# Design review: a minibinder against GDP-mannose pyrophosphatase

The target, GDP-mannose pyrophosphatase from Candidatus Marinimicrobia: MTLTETKIDSQTVFRGRLLHVCKDRVRLPNGKETTREFIIHPGAVVVLPFLDDKTLIFERQFRYPAGKIFIELPAGKIDPGEEIAATGRRELLEETGYIAESWDYLGKSFPGIGYTNEVIHIYIAKNLRLLKQSCDADEFLEIFSCTLEEALAMLDRGEIVDAKTQVALLLAERKLRKT

The starting binder, 63 residues long: MRRVRLFTEIAGSSKGRPKFTAVAALMDADTGEILASAILKVPREYKERVERILEAARRAVNG

Folding the sequences together gives this model.
């Protein structure tokens, strides 16, 4: 038995600067038809940038939809035609001013599989070098650092609630515990 | 005489524009201190040519 649903047709019902919302007619495995509403997303990269063997760079950023300041790891959307490793390097440089000489792919996460194809790729970056003053002109970020242990304590206290940051921190902890 | 090495990278296009970022950084080979650097925004169609230039530069500096 297959679980696959197949597209019959597709309609873009909204296209803005950020959101591309579709409504598809689909055929279910039992042959019946229904609709699926979802958001097409280009994907993103999140980076765990280690200043040393313990210390990470973080950001504070206001997120308008939730109306709150979140603690996040450096992250950004994949540009059209951009390789994910290149996205990681670009976002780290643009947001923090750092380059990194070592990059390890940690994994990927789908943050909302019920309504979007968004995928977030996770990298560990090491051997950081400060190259320039941080931030593009149109990004408003507060940069800070703390240890992985301090960050996990913040997560335990509910101070880190951004999903991609939580996932990256927990996956990094599990990888480092195995070494 | 100070030993140096050249670090290079391609850091993808920025914010959906048709350019990518290329980085070259001359470093102290022992400490990693940045001695000189350049950050360039380059049209996407030149990506392969710029990669070849950076490769050649790395070979020339690093041996």
């Amino acid at each position: 038995m297959t679980l696959t649903e197949t597209k019959i047709d597709s309609q873009t019902v909204f296209r803005g600067r950020l959101l591309h919302v579709c409504k598809d007619r689909v055929r279910l495995p039992n042959g019946k038809e229904t609709t699926r509403e979802f958001i097409i997303h280009p994907g993103a990269v999140v980076v765990l940038p280690f200043l040393d063997d313990k210390t990470l760079i973080f950001e504070r950023q206001f997120r308008y939809p939730a109306g709150k300041i979140f603690i996040e790891l450096p992250a950004g959307k994949i540009d059209p035609g951009e390789e994910i490793a290149a996205t990681g390097r670009r976002e780290l440089l643009e947001e923090t001013g750092y380059i990194a000489e070592s990059w390890d792919y940690l994994g990927k996460s789908f943050p909302g599989i019920g309504y979007t194809n968004e995928v977030i790729h996770i990298y560990i970056a090491k051997n950081l070098r400060l190259l320039k003053q941080s931030c593009d002109a149109d990004e408003f970020l507060e940069i800070f650092s703390c240890t992985l242990e301090e960050a996990l304590a913040m997560l335990d206290r509910g101070e880190i609630v951004d999903a991609k940051t939580q996932v990256a921190l927990l996956l990094a902890e599990r990888k480092l515990r195995k070494t | 005489m100070r030993r140096v090495r050249l670090f290079t990278e391609i850091a993808g296009s920025s914010k959906g524009r048709p350019k990518f970022t290329a980085v070259a950084a001359l470093m102290d080979a022992d400490t990693g201190e940045i001695l000189a650097s350049a950050i360039l925004k380059v049209p996407r169609e030149y990506k392969e040519r710029v990669e070849r230039i950076l490769e050649a530069a790395r070979r020339a500096v690093n041996g």

The site on the target spans a loop with Asp79, Pro80 and Glu82, a helix with Arg89, Arg90 and Leu93, the strand residues Ile99, Glu101 and Arg129, and the loop residues Leu131 and Lys132. The binder meets it with three strands and their adjoining loops. All structures and binding outcomes here are computed, and none is measured. Each mutant is made from the best binder so far, the template, and compared with it.

## 1. Positions 9, 21, 44 and 47

Changing glutamate 9 to alanine, threonine 21 to valine, arginine 44 to lysine and lysine 47 to arginine gives a mutant predicted to bind about as strongly as the template. Position 9 largely loses its packing against target Arg89, and position 44 its hydrogen bond to the target Pro80 backbone. A new salt bridge from Arg47 to target Glu83 may compensate. The template stays.

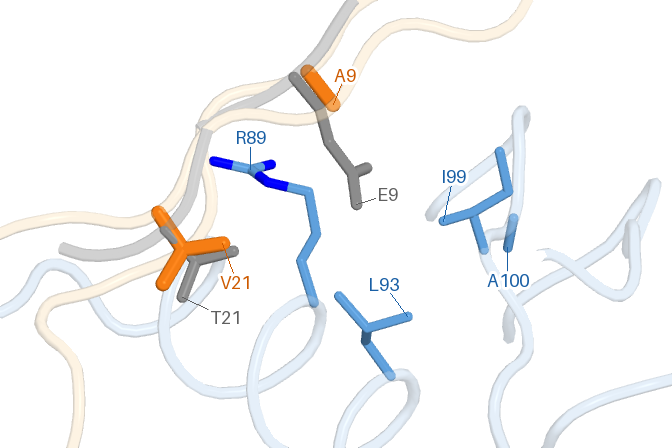
Glutamate 9 to alanine and threonine 21 to valine, with old side chains gray, new ones orange, and target Arg89, Leu93 and Ile99 blue. Throughout, dashed lines are the polar contacts of just the one model drawn; a bond that most other predictions lack is treated as absent in the text.

## 2. Positions 7 and 13

Changing phenylalanine 7 to leucine and serine 13 to lysine is expected to lower binding sharply. In the template, Phe7 rests against target Ile99 and Glu101, and Ser13 hydrogen-bonds to target Asp79. The mutant cannot be placed reliably, so either replacement could be responsible, and neither is kept.

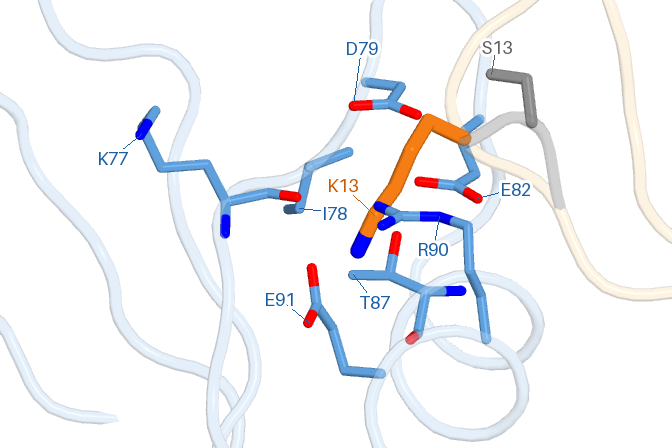
Serine 13 to lysine, overlaid on the template's pose, with target Asp79, Glu82 and Arg90.

## 3. Positions 5 and 14

The mutant taking arginine 5 to tyrosine and serine 14 to arginine looks like a far worse binder in prediction. Tyrosine cannot reproduce Arg5's salt bridge to target Glu101, and arginine adds bulk and positive charge near target Arg90. Without a dependable pose, both explanations are tentative. The template is unchanged.

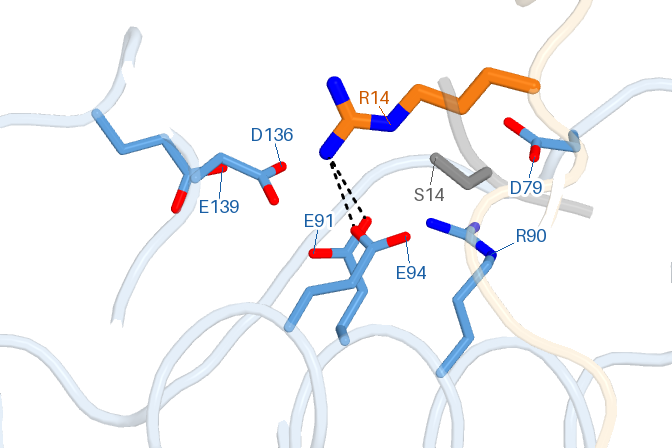
Serine 14 to arginine, with target Asp79, Arg90, Glu94 and Asp136.

## 4. Positions 7, 10, 15 and 39

With phenylalanine 7 to histidine, isoleucine 10 to leucine, lysine 15 to serine and isoleucine 39 to valine, the modelled binder grips less tightly. Its placement is uncertain. It gives up Phe7's nonpolar ring and the charge that pairs Lys15 with target Glu139, but no single cause is isolated. The mutant is dropped.

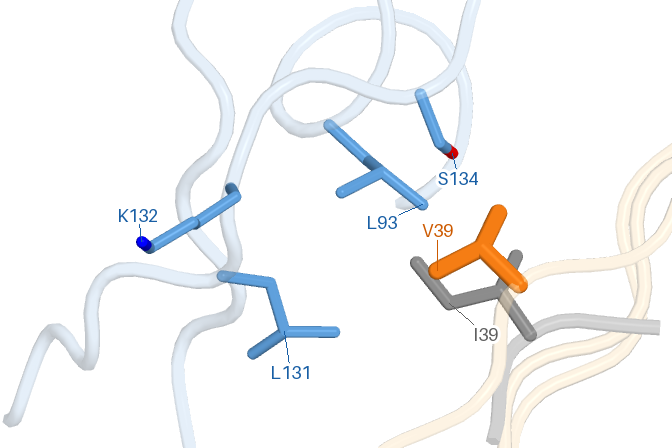
Isoleucine 39 to valine, with target Leu93, Leu131 and Lys132.

## 5. Positions 11 and 34

Changing alanine 11 to tyrosine and isoleucine 34 to valine makes a stronger predicted binder. Tyr11 keeps alanine's contacts with target Arg89 and Arg90 and reaches target Leu93, while Val34 keeps isoleucine's partners. Binder Glu9 and Arg17 gain salt bridges to target Arg89 and Asp79, respectively. Wider helix coverage and these charge pairs plausibly help. This becomes the template.

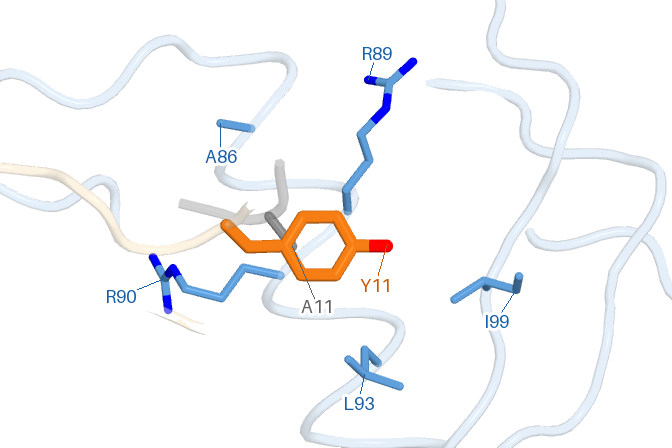
Alanine 11 to tyrosine, with target Arg89, Arg90 and Leu93.

## 6. Positions 16 and 39

The mutant with glycine 16 to alanine and isoleucine 39 to lysine is computed to bind less strongly. Ala16 gains packing against target Asp79 and Pro80, while binder Arg17 loses its packing against that aspartate. Lys39 keeps target Leu93 but trades target Leu131 and Lys132 for a hydrogen bond to target Ser134. These mixed changes do not clearly explain the decline. The template stays.

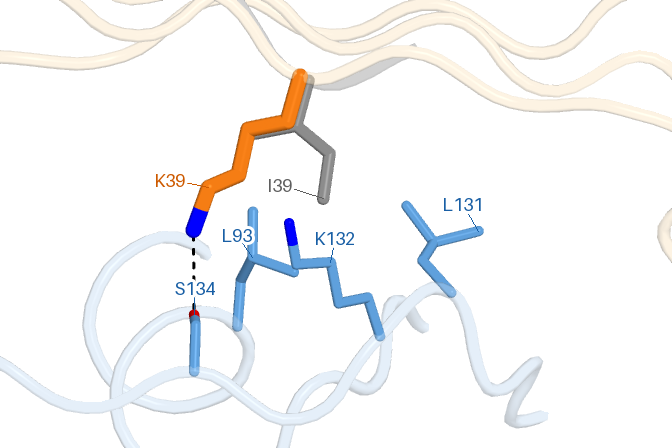
Isoleucine 39 to lysine, with target Leu93, Leu131, Lys132 and Ser134.

## 7. Positions 27 and 39

Changing methionine 27 to histidine and isoleucine 39 to phenylalanine is predicted to lower binding greatly. Met27 lies against target Glu101 and Arg129, and Ile39 against target Leu93, Leu131 and Lys132. Rigid rings may fit poorly here, though no trustworthy pose shows this. Neither replacement is kept.

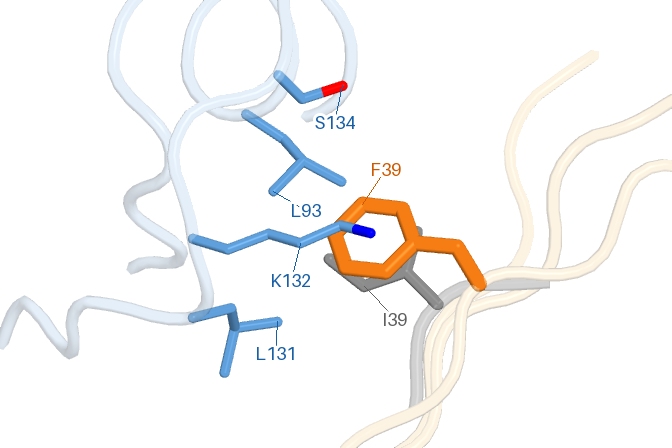
Isoleucine 39 to phenylalanine, with target Leu93, Leu131 and Lys132.

## 8. Positions 5, 7, 11 and 12

With arginine 5 to histidine, phenylalanine 7 to tryptophan, tyrosine 11 to glutamine and glycine 12 to leucine, the modelled binder looks far worse. The replacements alter side chains facing both target Glu101 and the target helix. No clear pose emerges to separate their effects, and the template stands.

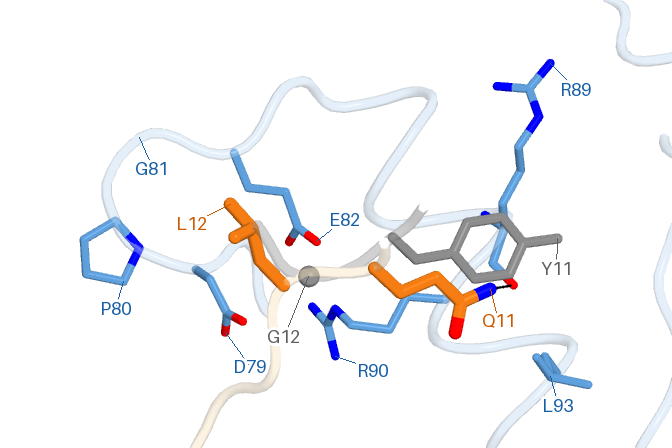
Tyrosine 11 to glutamine and glycine 12 to leucine, with target Glu82, Arg89, Arg90 and Leu93.

## 9. Positions 5, 17, 34 and 37

With arginine 5 to asparagine, arginine 17 to tyrosine, valine 34 to histidine and serine 37 to tryptophan, the predicted grip is far looser. The pose is unresolved, but losing the arginines that pair with target Glu101 and Asp79 is a plausible cost. Nothing carries forward.

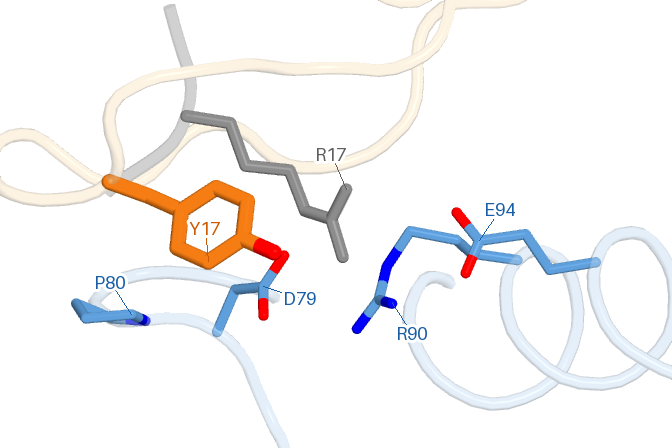
Arginine 17 to tyrosine, with target Asp79, Arg90 and Glu94.

## 10. Positions 11 and 32

Changing tyrosine 11 to valine and glycine 32 to asparagine gives a roughly equivalent predicted binder. Val11 touches target Arg89 and Arg90 but misses Leu93, suggesting that the ring is dispensable. At position 32, packing replaces a backbone hydrogen bond to target Arg129, and binder Met27 stops packing against target Glu101. The template is retained.

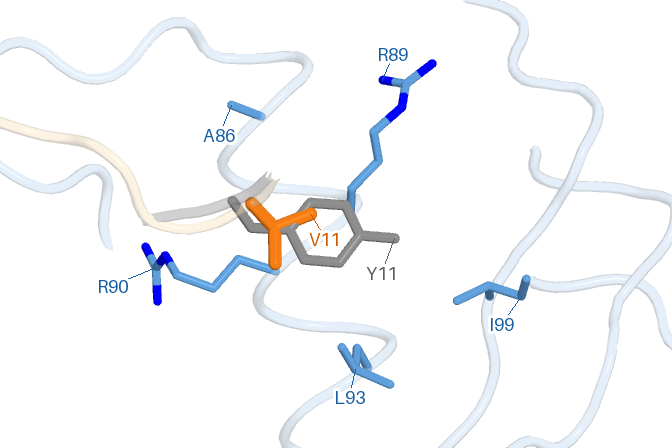
Tyrosine 11 to valine, with target Arg89, Arg90 and Leu93.

## 11. Positions 9, 27, 39 and 41

The mutant with glutamate 9 to aspartate, methionine 27 to glutamate, isoleucine 39 to threonine and lysine 41 to proline is predicted to bind far less strongly. It has no reliable placement. The shorter Asp9 may miss target Arg89, Glu27 may repel target Glu101, and proline may distort the binder's third strand. It is discarded.

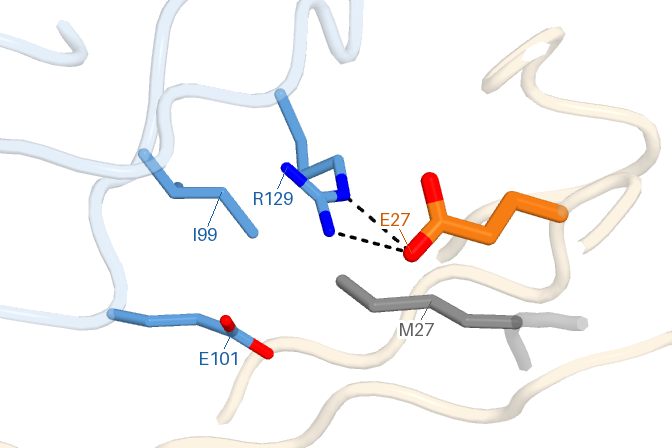
Methionine 27 to glutamate, with target Ile99, Glu101 and Arg129.

## 12. Positions 11 and 37

Changing tyrosine 11 to glutamate and serine 37 to leucine is expected to lower binding steeply. A charge replaces the ring against target Leu93, and leucine may crowd the spot where Ser37 grazes target Leu131. The pose is too uncertain to distinguish these possibilities. The template stays.

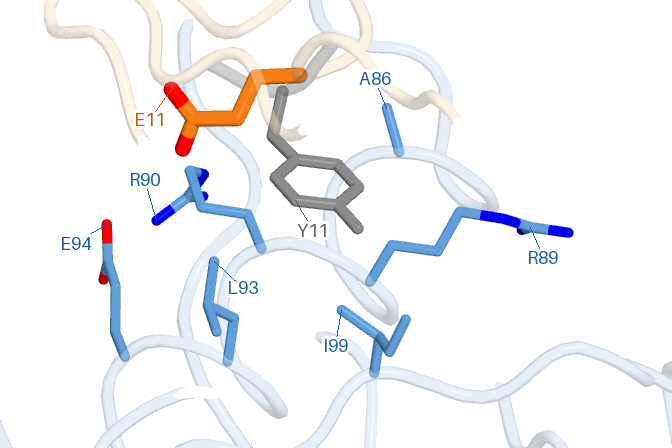
Tyrosine 11 to glutamate, overlaid on the template's pose, with target Arg89, Arg90 and Leu93.

## 13. Positions 15 and 39

With lysine 15 to proline and isoleucine 39 to lysine, the mutant looks like a better binder in prediction. Position 15 still only brushes target Pro80, Lys39 keeps just target Leu93, and binder Val23 gains packing against target Leu131. Since Lys39 also appears in the weaker mutant 6, proline may be helping by stiffening the loop. Both replacements join the template.

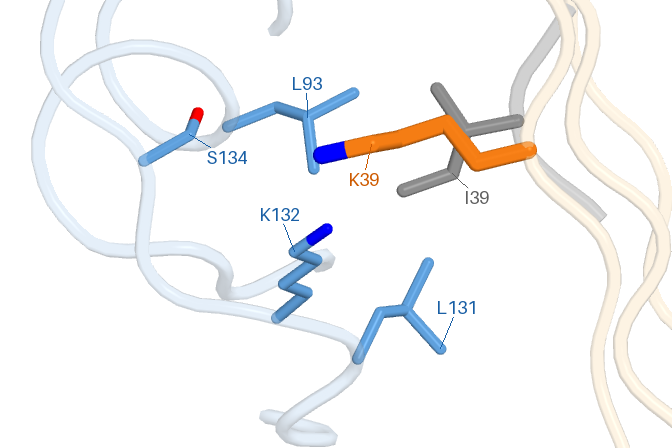
Isoleucine 39 to lysine, with target Leu93, Leu131 and Lys132.

## 14. Positions 16, 27, 36 and 49

With glycine 16 to alanine, methionine 27 to leucine, alanine 36 to aspartate and arginine 49 to glutamate, the modelled binder grips more tightly. Ala16 gains contact with target Pro80, and binder Ser14 moves its hydrogen bond from target Asp79 to that proline's backbone. Leu27 makes less contact than methionine, while positions 36 and 49 make no lasting contact. Ala16 also occurs in mutant 6, so credit is unclear. All four carry forward.

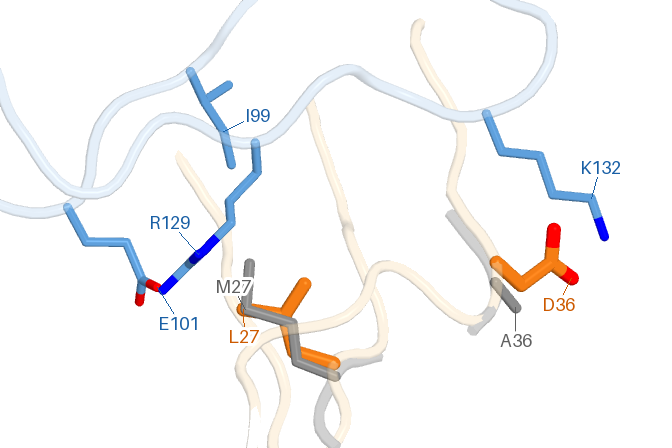
Methionine 27 to leucine and alanine 36 to aspartate, with target Glu101, Arg129 and Lys132.

## 15. Positions 5 and 27

Changing arginine 5 to glutamine and leucine 27 to phenylalanine makes a far weaker predicted binder. Gln5 loses the salt bridge to target Glu101, while Phe27 meets target Glu101 and Arg129, as methionine does in earlier templates. The lost bridge therefore seems the likelier cause, though it is not isolated. The template stands.

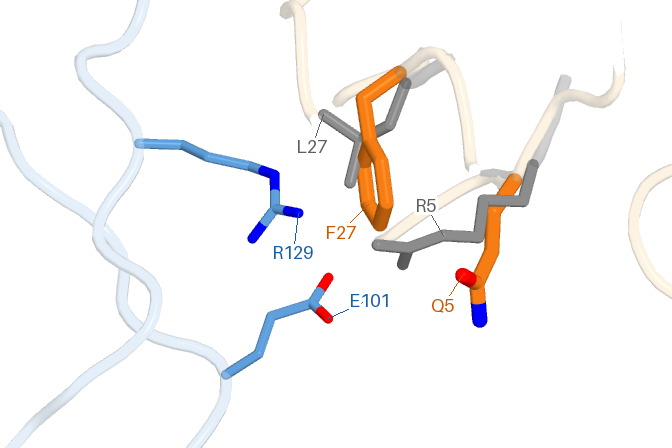
Leucine 27 to phenylalanine and arginine 5 to glutamine, with target Glu101 and Arg129.

## 16. Positions 11, 13, 39 and 55

The mutant with tyrosine 11 to asparagine, serine 13 to alanine, lysine 39 to alanine and glutamate 55 to aspartate is computed to bind more strongly. Asn11 keeps target Leu93 and hydrogen-bonds to the target Arg89 backbone, which may repay the lost ring. Ala39 leaves target Leu93, and positions 13 and 55 have no persistent contact. Binder Ser14 returns its hydrogen bond to target Asp79, while binder Gly32 loses its bond to target Arg129. The whole set enters the template.

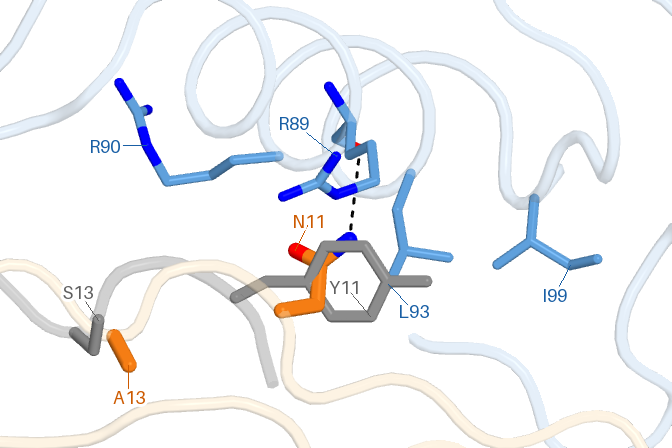
Tyrosine 11 to asparagine and serine 13 to alanine, with target Arg89, Arg90 and Leu93.

## 17. Positions 12, 14, 17 and 25

Changing glycine 12 to aspartate, serine 14 to phenylalanine, arginine 17 to lysine and alanine 25 to valine is predicted to lower binding severely. Phenylalanine cannot make Ser14's hydrogen bond, and lysine may not span target Asp79 and Glu94 as Arg17 does. No dependable pose tests either idea. The template stays.

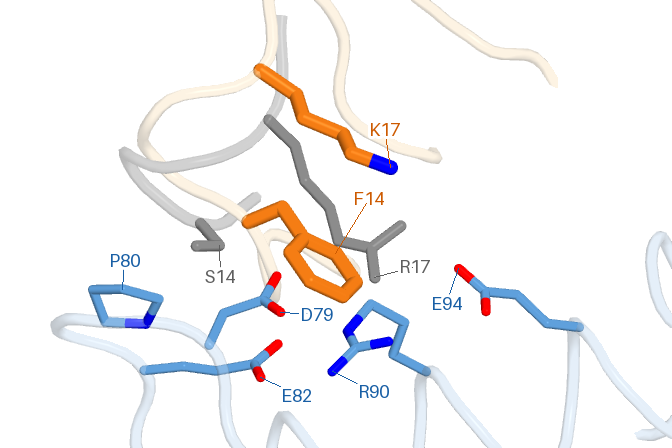
Arginine 17 to lysine and serine 14 to phenylalanine, overlaid on the template's pose, with target Asp79, Glu82 and Glu94.

## 18. Positions 14 and 25

With serine 14 to phenylalanine and alanine 25 to glycine, the predicted grip is much looser. Phe14 still touches target Glu82 but loses target Asp79. Gly25 gives up a light contact with target Leu131 and may loosen its own strand. Binder Glu9 and Leu27 also lose packing against target Arg89 and Arg129, respectively. Either replacement could contribute, and neither is kept.

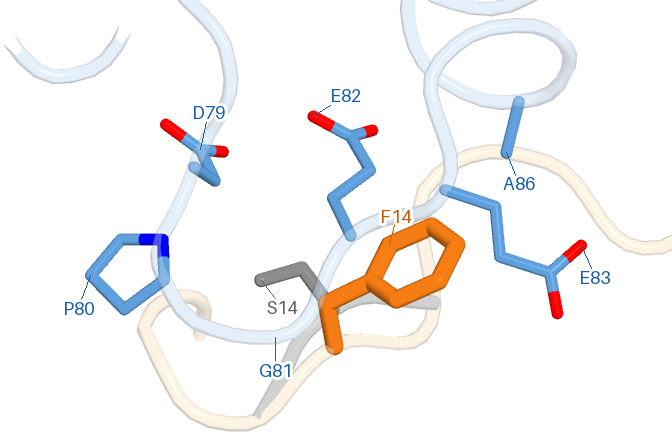
Serine 14 to phenylalanine, with target Asp79, Pro80 and Glu82.

## What the predictions favor

Mutant 16 is the best design overall, with a confidently modelled interface and far better predicted binding than the start.

Its sequence: MRRVRLFTEINGASPARPKFTAVAALLDADTGEVLDSAALKVPREYKEEVERILDAARRAVNG

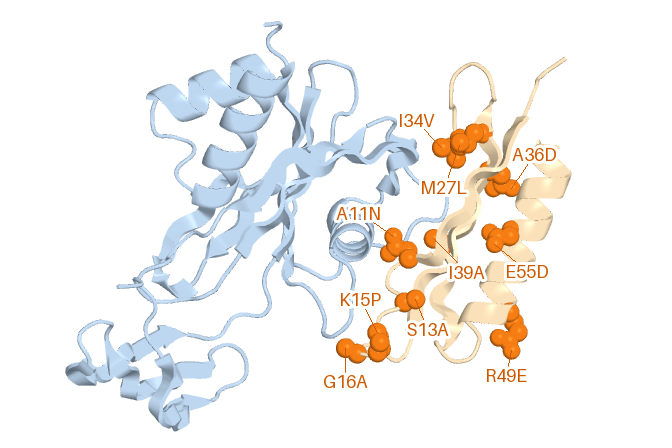
The final complex, with the target pale blue, the binder pale orange and side chains that differ from the start as orange spheres.

On the binder's first strand, the predictions favor arginine at 5 for target Glu101, phenylalanine at 7 for target Ile99, and glutamate at 9 for target Arg89. Position 11 accepts uncharged tyrosine, valine or asparagine against the target helix. In the following loop, they favor a small hydrogen-bonding serine at 14 for target Asp79, proline and alanine at 15 and 16, and arginine at 17 for target Asp79 and Glu94.

Modest aliphatic side chains at binder positions 23, 27 and 34 cover target Arg129, Leu131 and Lys132. Binder Thr21 meets target Leu93, and binder Ser37 hydrogen-bonds to the target Lys132 backbone. Position 39 need not be large.

The predictions disfavor replacing binder Arg5, Phe7, Ser14 or Arg17, putting a ring or an acid at 27, and adding bulk at 37. Every mutant combines replacements, so each of these preferences is an inference.